# Minibinder designs against a cytochrome c domain-containing protein

The target was a cytochrome c domain-containing protein from the Bacteroidota/Chlorobiota group.

Target sequence: MQPHHFSLRHPLIRISTTLLLCFFCPTCAEPAKDSASPDSVWLKGTSDEKFHTVARQLRGFDMAMMETAHRYTELYWAGRDGNWQYAKYQAEKIRTAIENGLQRRPKRAASAQTFLTFVLPEMLTAIEKQDSSLFWNRFGALTSTCNACHEAEKVAFINVAPPETRLSPAHLFK

Starting binder sequence: QFFPENLTKQQVFLKIMDLLDEIETMADAGISKDSPEGKEVIAKYIELLNSDDFKKYFGEKNVKQGYEFIDLHL

A model of the two together, with the target as the first chain:
């Protein structure tokens, strides 16, 4: 005997218990289905387990800082080369890297606010104007704000300074 | 106990970076600093912060910030 109360509380319980089970199963409830995504060679388990595995391998803000460090270096050399298209490319990707890192570590958002809201947009403005003097002024502010965020996050021993050498294999100029 | 004495600056730097990563991973996974896993990570981190090598290379400011890092992120 199933609960008559469950069936009686639905409008028009005219159909057998079997049909009620079918109606409950196909409704528009949209929790992530465990079988919605088949296994791959390395992503296995329920959808929740797969997302956990991916999230763990993306890591946190440390990966955003690794990407940002590379792009900061390339931004510097783009400015030295007067390559404004490459400078824009790197500055925009710094923004994306930090924004993605903040989604993974939202507690760092307050420390990054000045950088994302003022310093990086002003850097992009200098690049768009193709103004070398303004670029280097804004690059100095960008460097200082990188280190201010590290101070606020209690990792001041991680110091950002302009690069001394070109270490990237992607050289646009010689 | 976790680390030998007389580490180079680079060795200390790499070890502290790994421990910062472990702390953030622990916090993201919801693993308490008071759990057995959390206590081990924190014990390693505190030992390194208080080591003569860390103090020599990074100074007392960074020792103090190292303790503040725990409060900020855990």
């Amino acid at each position: 005997m199933q609960p008559h109360h469950f069936s009686l509380r639905h409008p028009l319980i005219r159909i057998s218990t079997t049909l009620l089970l079918c109606f409950f199963c196909p409704t528009c409830a949209e929790p992530a289905k465990d079988s919605a995504s088949p296994d791959s060679v390395w992503l296995k388990g329920t959808s929740d387990e797969k997302f956990h595995t991916v999230a763990r391998q993306l890591r946190g803000f440390d990966m955003a800082m690794m990407e940002t460090a590379h792009r900061y270096t390339e931004l510097y050399w783009a400015g030295r080369d007067g390559n404004w298209q490459y400078a824009k490319y790197q500055a925009e990707k710094i923004r994306t890297a930090i924004e993605n890192g903040l989604q993974r570590r939202p507690k760092r958002a307050a420390s990054a606010q000045t950088f994302l809201t003022f310093v990086l947009p002003e850097m992009l403005t200098a690049i768009e104007k193709q103004d070398s003097s303004l670029f280097w002024n804004r690059f100095g502010a960008l460097t200082s704000t990188c280190n201010a965020c590290h101070e606020a996050e209690k990792v001041a021993f991680i110091n950002v300074a302009p690069p001394e050498t070109r270490l990237s294999p992607a050289h646009l100029f010689k | 106990q976790f680390f030998p004495e007389n580490l180079t600056k680079q060795q200390v730097f790499l070890k502290i970076m790994d421990l910062l990563d472990e702390i953030e991973t622990m916090a993201d996974a919801g693993i308490s600093k008071d759990s057995p896993e959390g206590k081990e990570v924190i014990a390693k981190y505190i030992e390194l912060l208080n080591s003569d090598d860390f103090k020599k290379y990074f100074g007392e400011k960074n020792v103090k910030q190292g303790y503040e890092f725990i409060d900020l992120h855990l």

All structures and binding effects described here were inferred by computation rather than observed.

## Design 1

The binder's Q was changed to N at position 65, in helix 4. Q65 had hydrogen-bonded to target E151 and the backbone of V155 and A156, and lain against K154. Predicted affinity fell. No reliable bound structure emerged, perhaps because the shorter amide could not reach the same partners.

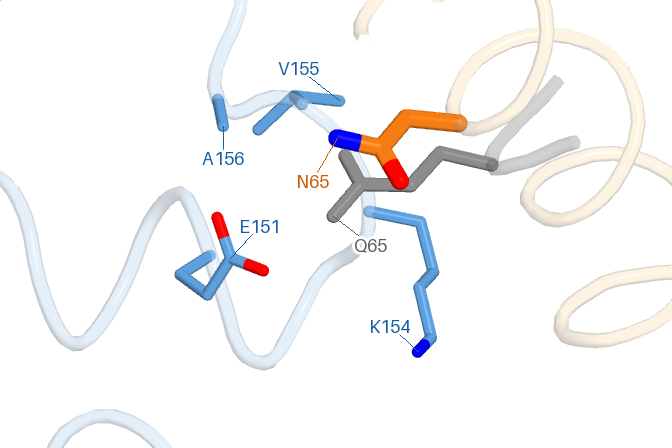
Q to N at position 65, with the old side chain in gray, the new one in orange, and target E151, K154, V155 and A156 in blue. Throughout, dashed lines are the polar contacts of just the one model drawn; a bond that most other predictions lack is treated as absent in the text.

## Design 2

The starting binder received L to M at position 20, Q to W at 65 and F to Y at 69. L20, in helix 1, had touched target F157, F69 had touched target V155, and Q65 had made the hydrogen bonds above. This combination underperformed in silico. Its placement was uncertain, and no single substitution could be blamed.

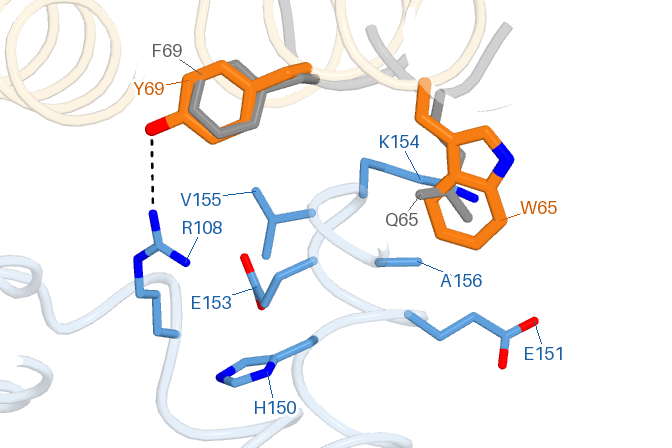
Q to W at position 65 and F to Y at 69, with target residues including E151, K154 and V155.

## Design 3

In helix 4, E became R at position 68. E68 had rested against target K154 in a salt bridge. The substitution was predicted to be damaging. No dependable complex was modelled, but replacing attraction with repulsion between positive charges was a plausible cause.

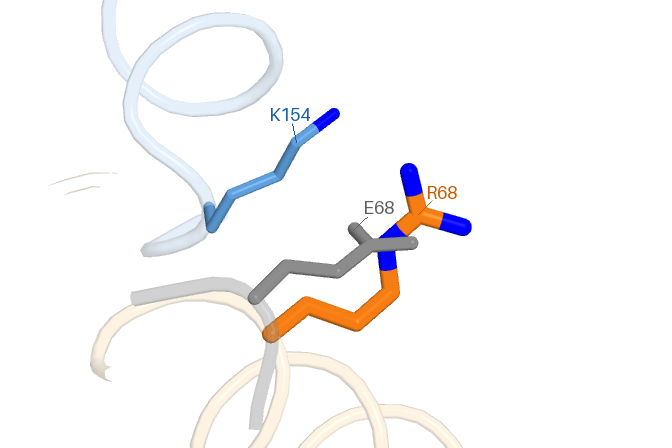
E to R at position 68, beside target K154.

## Design 4

K to T at position 61 replaced a helix 4 residue that had formed a salt bridge with target E151. Predicted affinity was lower, and the starting binder remained the current lead. The binding arrangement was unresolved, although a short, neutral threonine could not have kept that charge pair.

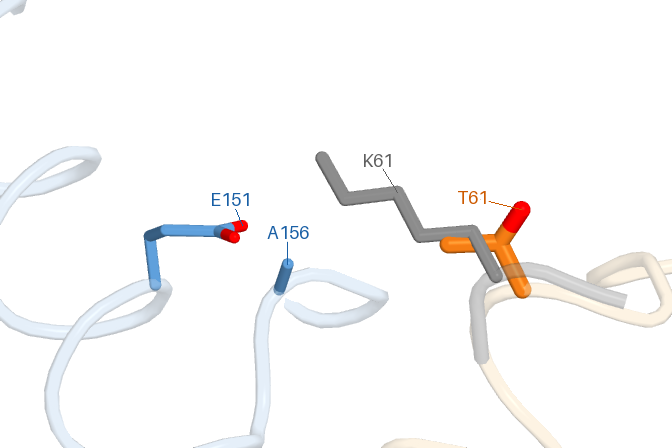
K to T at position 61, with target E151 and A156.

## Design 5

In helix 1, M became T at position 17, where methionine had leaned on target F157 and I158. The design was predicted to bind better and became the current lead. T17 touched only F157. A compact side chain may have fitted more easily, though the contacts alone did not explain the gain.

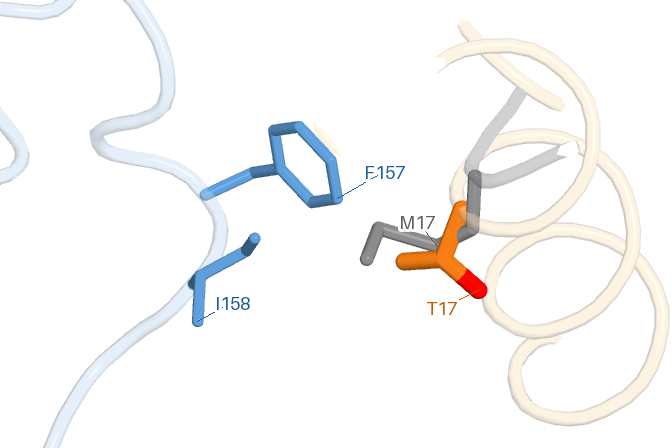
M to T at position 17, with target F157 and I158.

## Design 6

Helix 1 took I to F at position 16 and E to Y at 24. I16 had contacted target F157, while E24 had formed salt bridges with target R105 and R108. The pair underperformed the current lead in silico. F16 still met F157, but Y24 only grazed R105, R108 and E153. Losing the negative charge probably mattered, though it was not tested alone.

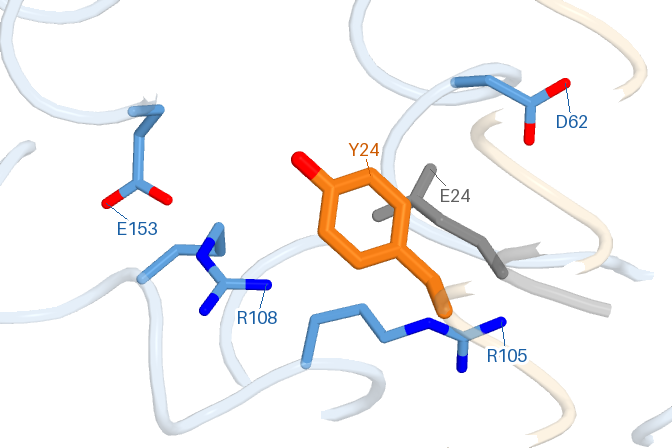
E to Y at position 24, with target D62, R105, R108 and E153.

## Design 7

This design combined T to D at position 25, Q to K at 65 and H to Y at 73. T25 had only brushed target R56 and R105, and H73 target R108 and E153, whereas Q65 had held its hydrogen bonds.

Predicted affinity fell sharply. D25 formed a salt bridge with target R56, and Y73 met K107 and hydrogen-bonded to E153. K65 paired with target E151, but binder K61 lost its own bridge there, and position 65 no longer bonded to the target backbone. Those losses may have outweighed the additions.

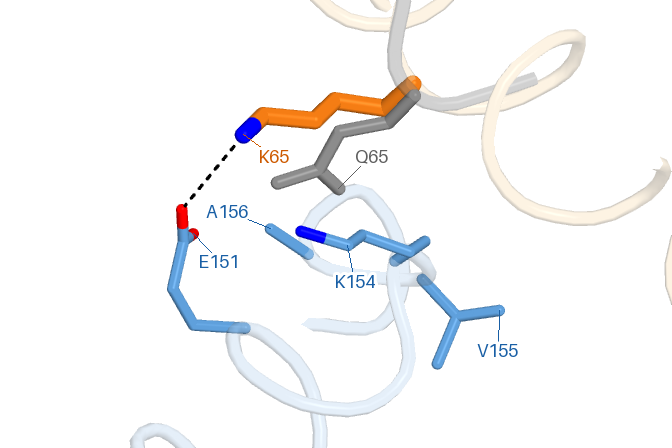
Q to K at position 65, with target E151, K154, V155 and A156.

## Design 8

Q to F at position 65 put a ring in place of the amide that had bonded to target E151, V155 and A156. It was predicted to bind worse. F65 lay against E151, K154 and A156 without hydrogen bonding. Together with the other replacements here, this suggested that both glutamine's reach and its amide mattered.

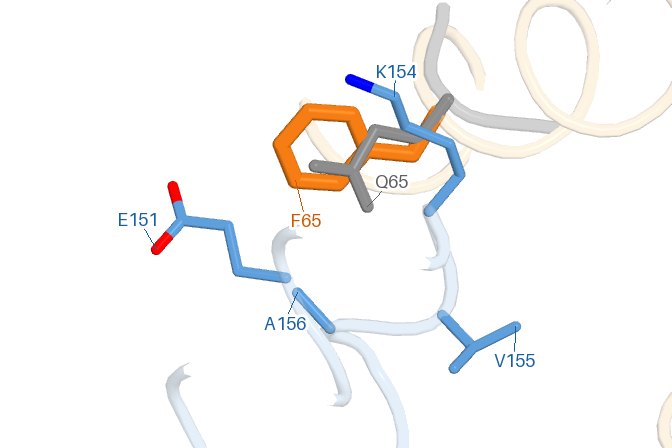
Q to F at position 65, with target E151, K154, V155 and A156.

## Design 9

The substitutions were E to D at position 24 and H to N at 73. E24 had paired with target R105 and R108, while H73, in helix 4, had scarcely reached target R108 and E153.

Predicted affinity rose substantially, making this the current lead. D24 kept both salt bridges despite lying near the negative target D62, and N73 hydrogen-bonded to R108. The shorter side chains may have suited these arginines better, but this comparison could not divide the credit.

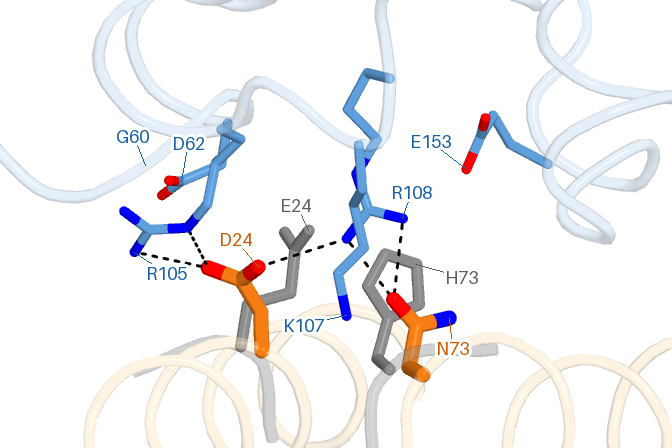
E to D at position 24 and H to N at 73, with target residues including D62, R105 and R108.

## Design 10

D to M at position 21 accompanied F to L at 69. D21 had sat against the like-charged target D62, and F69 against target K154 and V155. The result was predicted to bind far worse, and no trustworthy complex emerged. Any relief of charge repulsion may have been outweighed by losing the aromatic ring, but the effects were not separated.

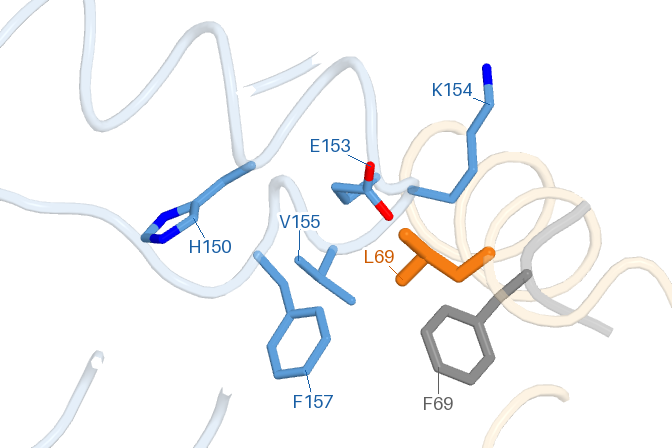
F to L at position 69, overlaid on the earlier design's pose, with target residues including K154 and V155.

## Design 11

The binder received L to E at position 14, A to E at 29 and Y to K at 45, the last in helix 2. None of the old residues had consistently touched the target.

The set was predicted to be advantageous and became the current lead. E29 formed a salt bridge with target R56, and the backbone of binder N73 gained a hydrogen bond to target K107. E14 and K45 made no lasting contact. The new charge pair was a plausible contributor, though its effect was not isolated.

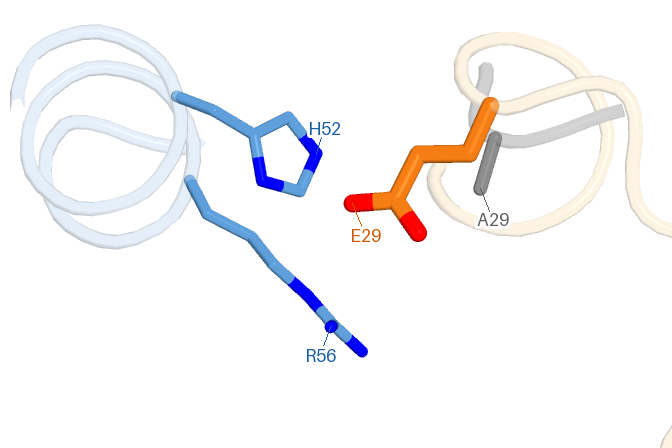
A to E at position 29, with target H52 and R56.

## Design 12

In helix 1, D became S at position 21 and D became P at 28. D21 had adjoined target D62, and D28 had formed a salt bridge with target R105. Predicted affinity was much lower. The complex could not be modelled reliably. Proline removed a charge and may have distorted the helix, but a cost from losing D21 was also possible.

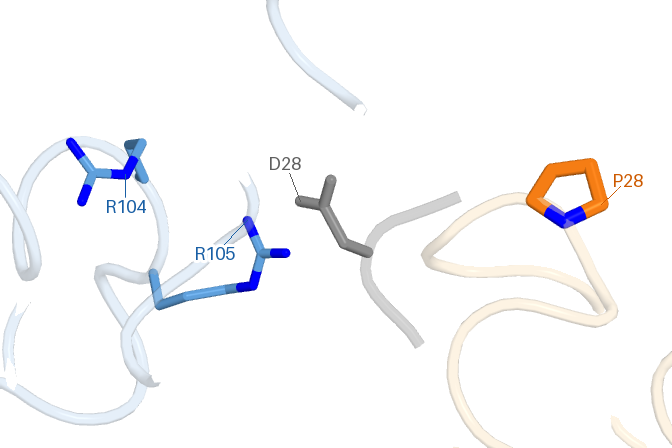
D to P at position 28, overlaid on the earlier design's pose, with target R104 and R105.

## Design 13

F to Y at position 13 was paired with L to F at 20. Both old residues had touched target F157, and L20 had also met V155. The design underperformed badly in silico. Y13 stayed against F157, while F20 contacted only V155. The added hydroxyl or the bulkier residue at 20 may have disturbed this hydrophobic fit.

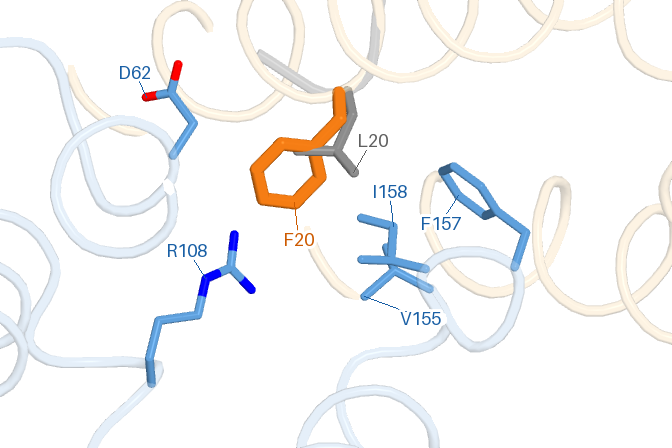
L to F at position 20, with target residues including V155, F157 and I158.

## Design 14

D to E at position 24 restored the starting residue. D24 had formed salt bridges with target R105 and R108, close to target D62. Predicted affinity fell. E24 had the same partners, so the contacts did not explain the difference, although aspartate may have placed its charge more favorably. This reversal suggested that D24 had contributed to the gain in design 9.

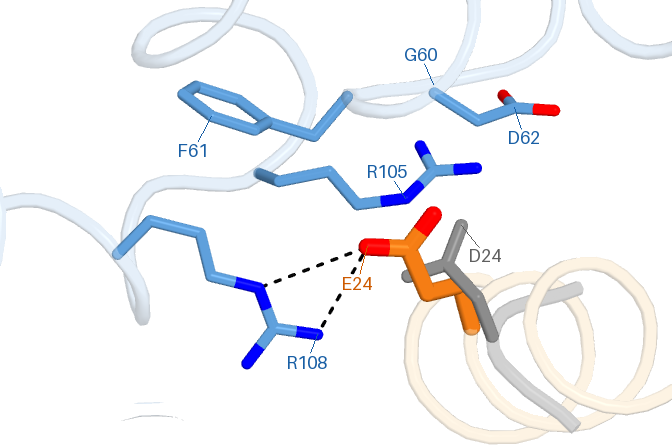
D to E at position 24, with target residues including D62, R105 and R108.

## Design 15

Helix 1 took L to V at position 20 and A to W at 27. L20 had contacted target V155 and F157, and A27 had just grazed target K107.

The pair was predicted to be severely damaging. V20 kept the same partners, W27 pressed against target R105 and K107, and binder E29 gained a hydrogen bond to target H52. However, binder N73 lost its backbone bond to K107. Crowding by tryptophan or a looser fit from valine could have been responsible.

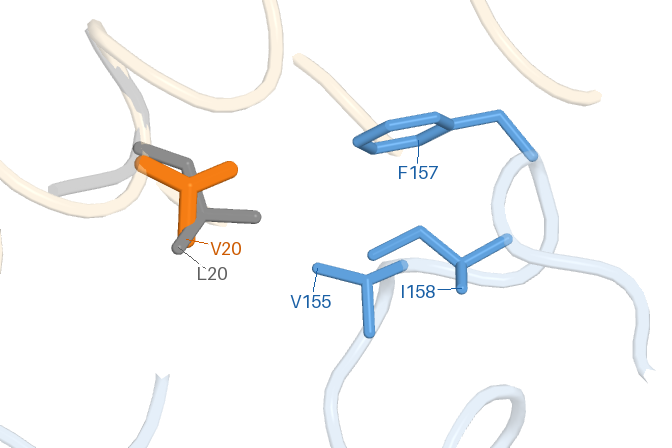
L to V at position 20, with target V155, F157 and I158.

## What the predictions favored

Design 11 was the best overall and was predicted to bind far better than the start, with a confidently modelled interface. It carried E14, T17, D24, E29, K45 and N73.

Final binder sequence: QFFPENLTKQQVFEKITDLLDEIDTMADEGISKDSPEGKEVIAKKIELLNSDDFKKYFGEKNVKQGYEFIDLNL

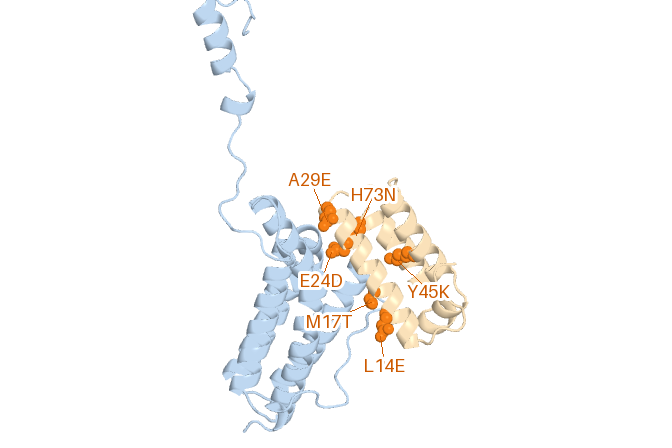
The final complex, with the target in pale blue, the binder in pale orange and side chains that differ from the start as orange spheres.

The predictions favored a largely hydrophobic cradle for the target loop bearing V155 and F157, built from binder F13, I16, T17, L20, F58 and F69. Threonine was preferred to methionine at 17, and every design replacing L20 or F69 fared worse, though always alongside other substitutions. Binder N62 and Q65 hydrogen-bonded to the loop's backbone, and no replacement tried for Q65 matched it.

Around this core, the predictions favored complementary charges: binder K61 for target E151, E68 for K154, D24 for R105 and R108, D28 for R105, and E29 for R56. Aspartate was preferred to glutamate at 24, and the small, polar N73 engaged target K107 and R108.

The modelled outcomes argued against removing or reversing these charges and against giving up Q65's hydrogen bonds for extra bulk. More tentatively, they disfavored proline at 28, tryptophan at 27 and replacing D21, despite its like-charged neighbor on the target.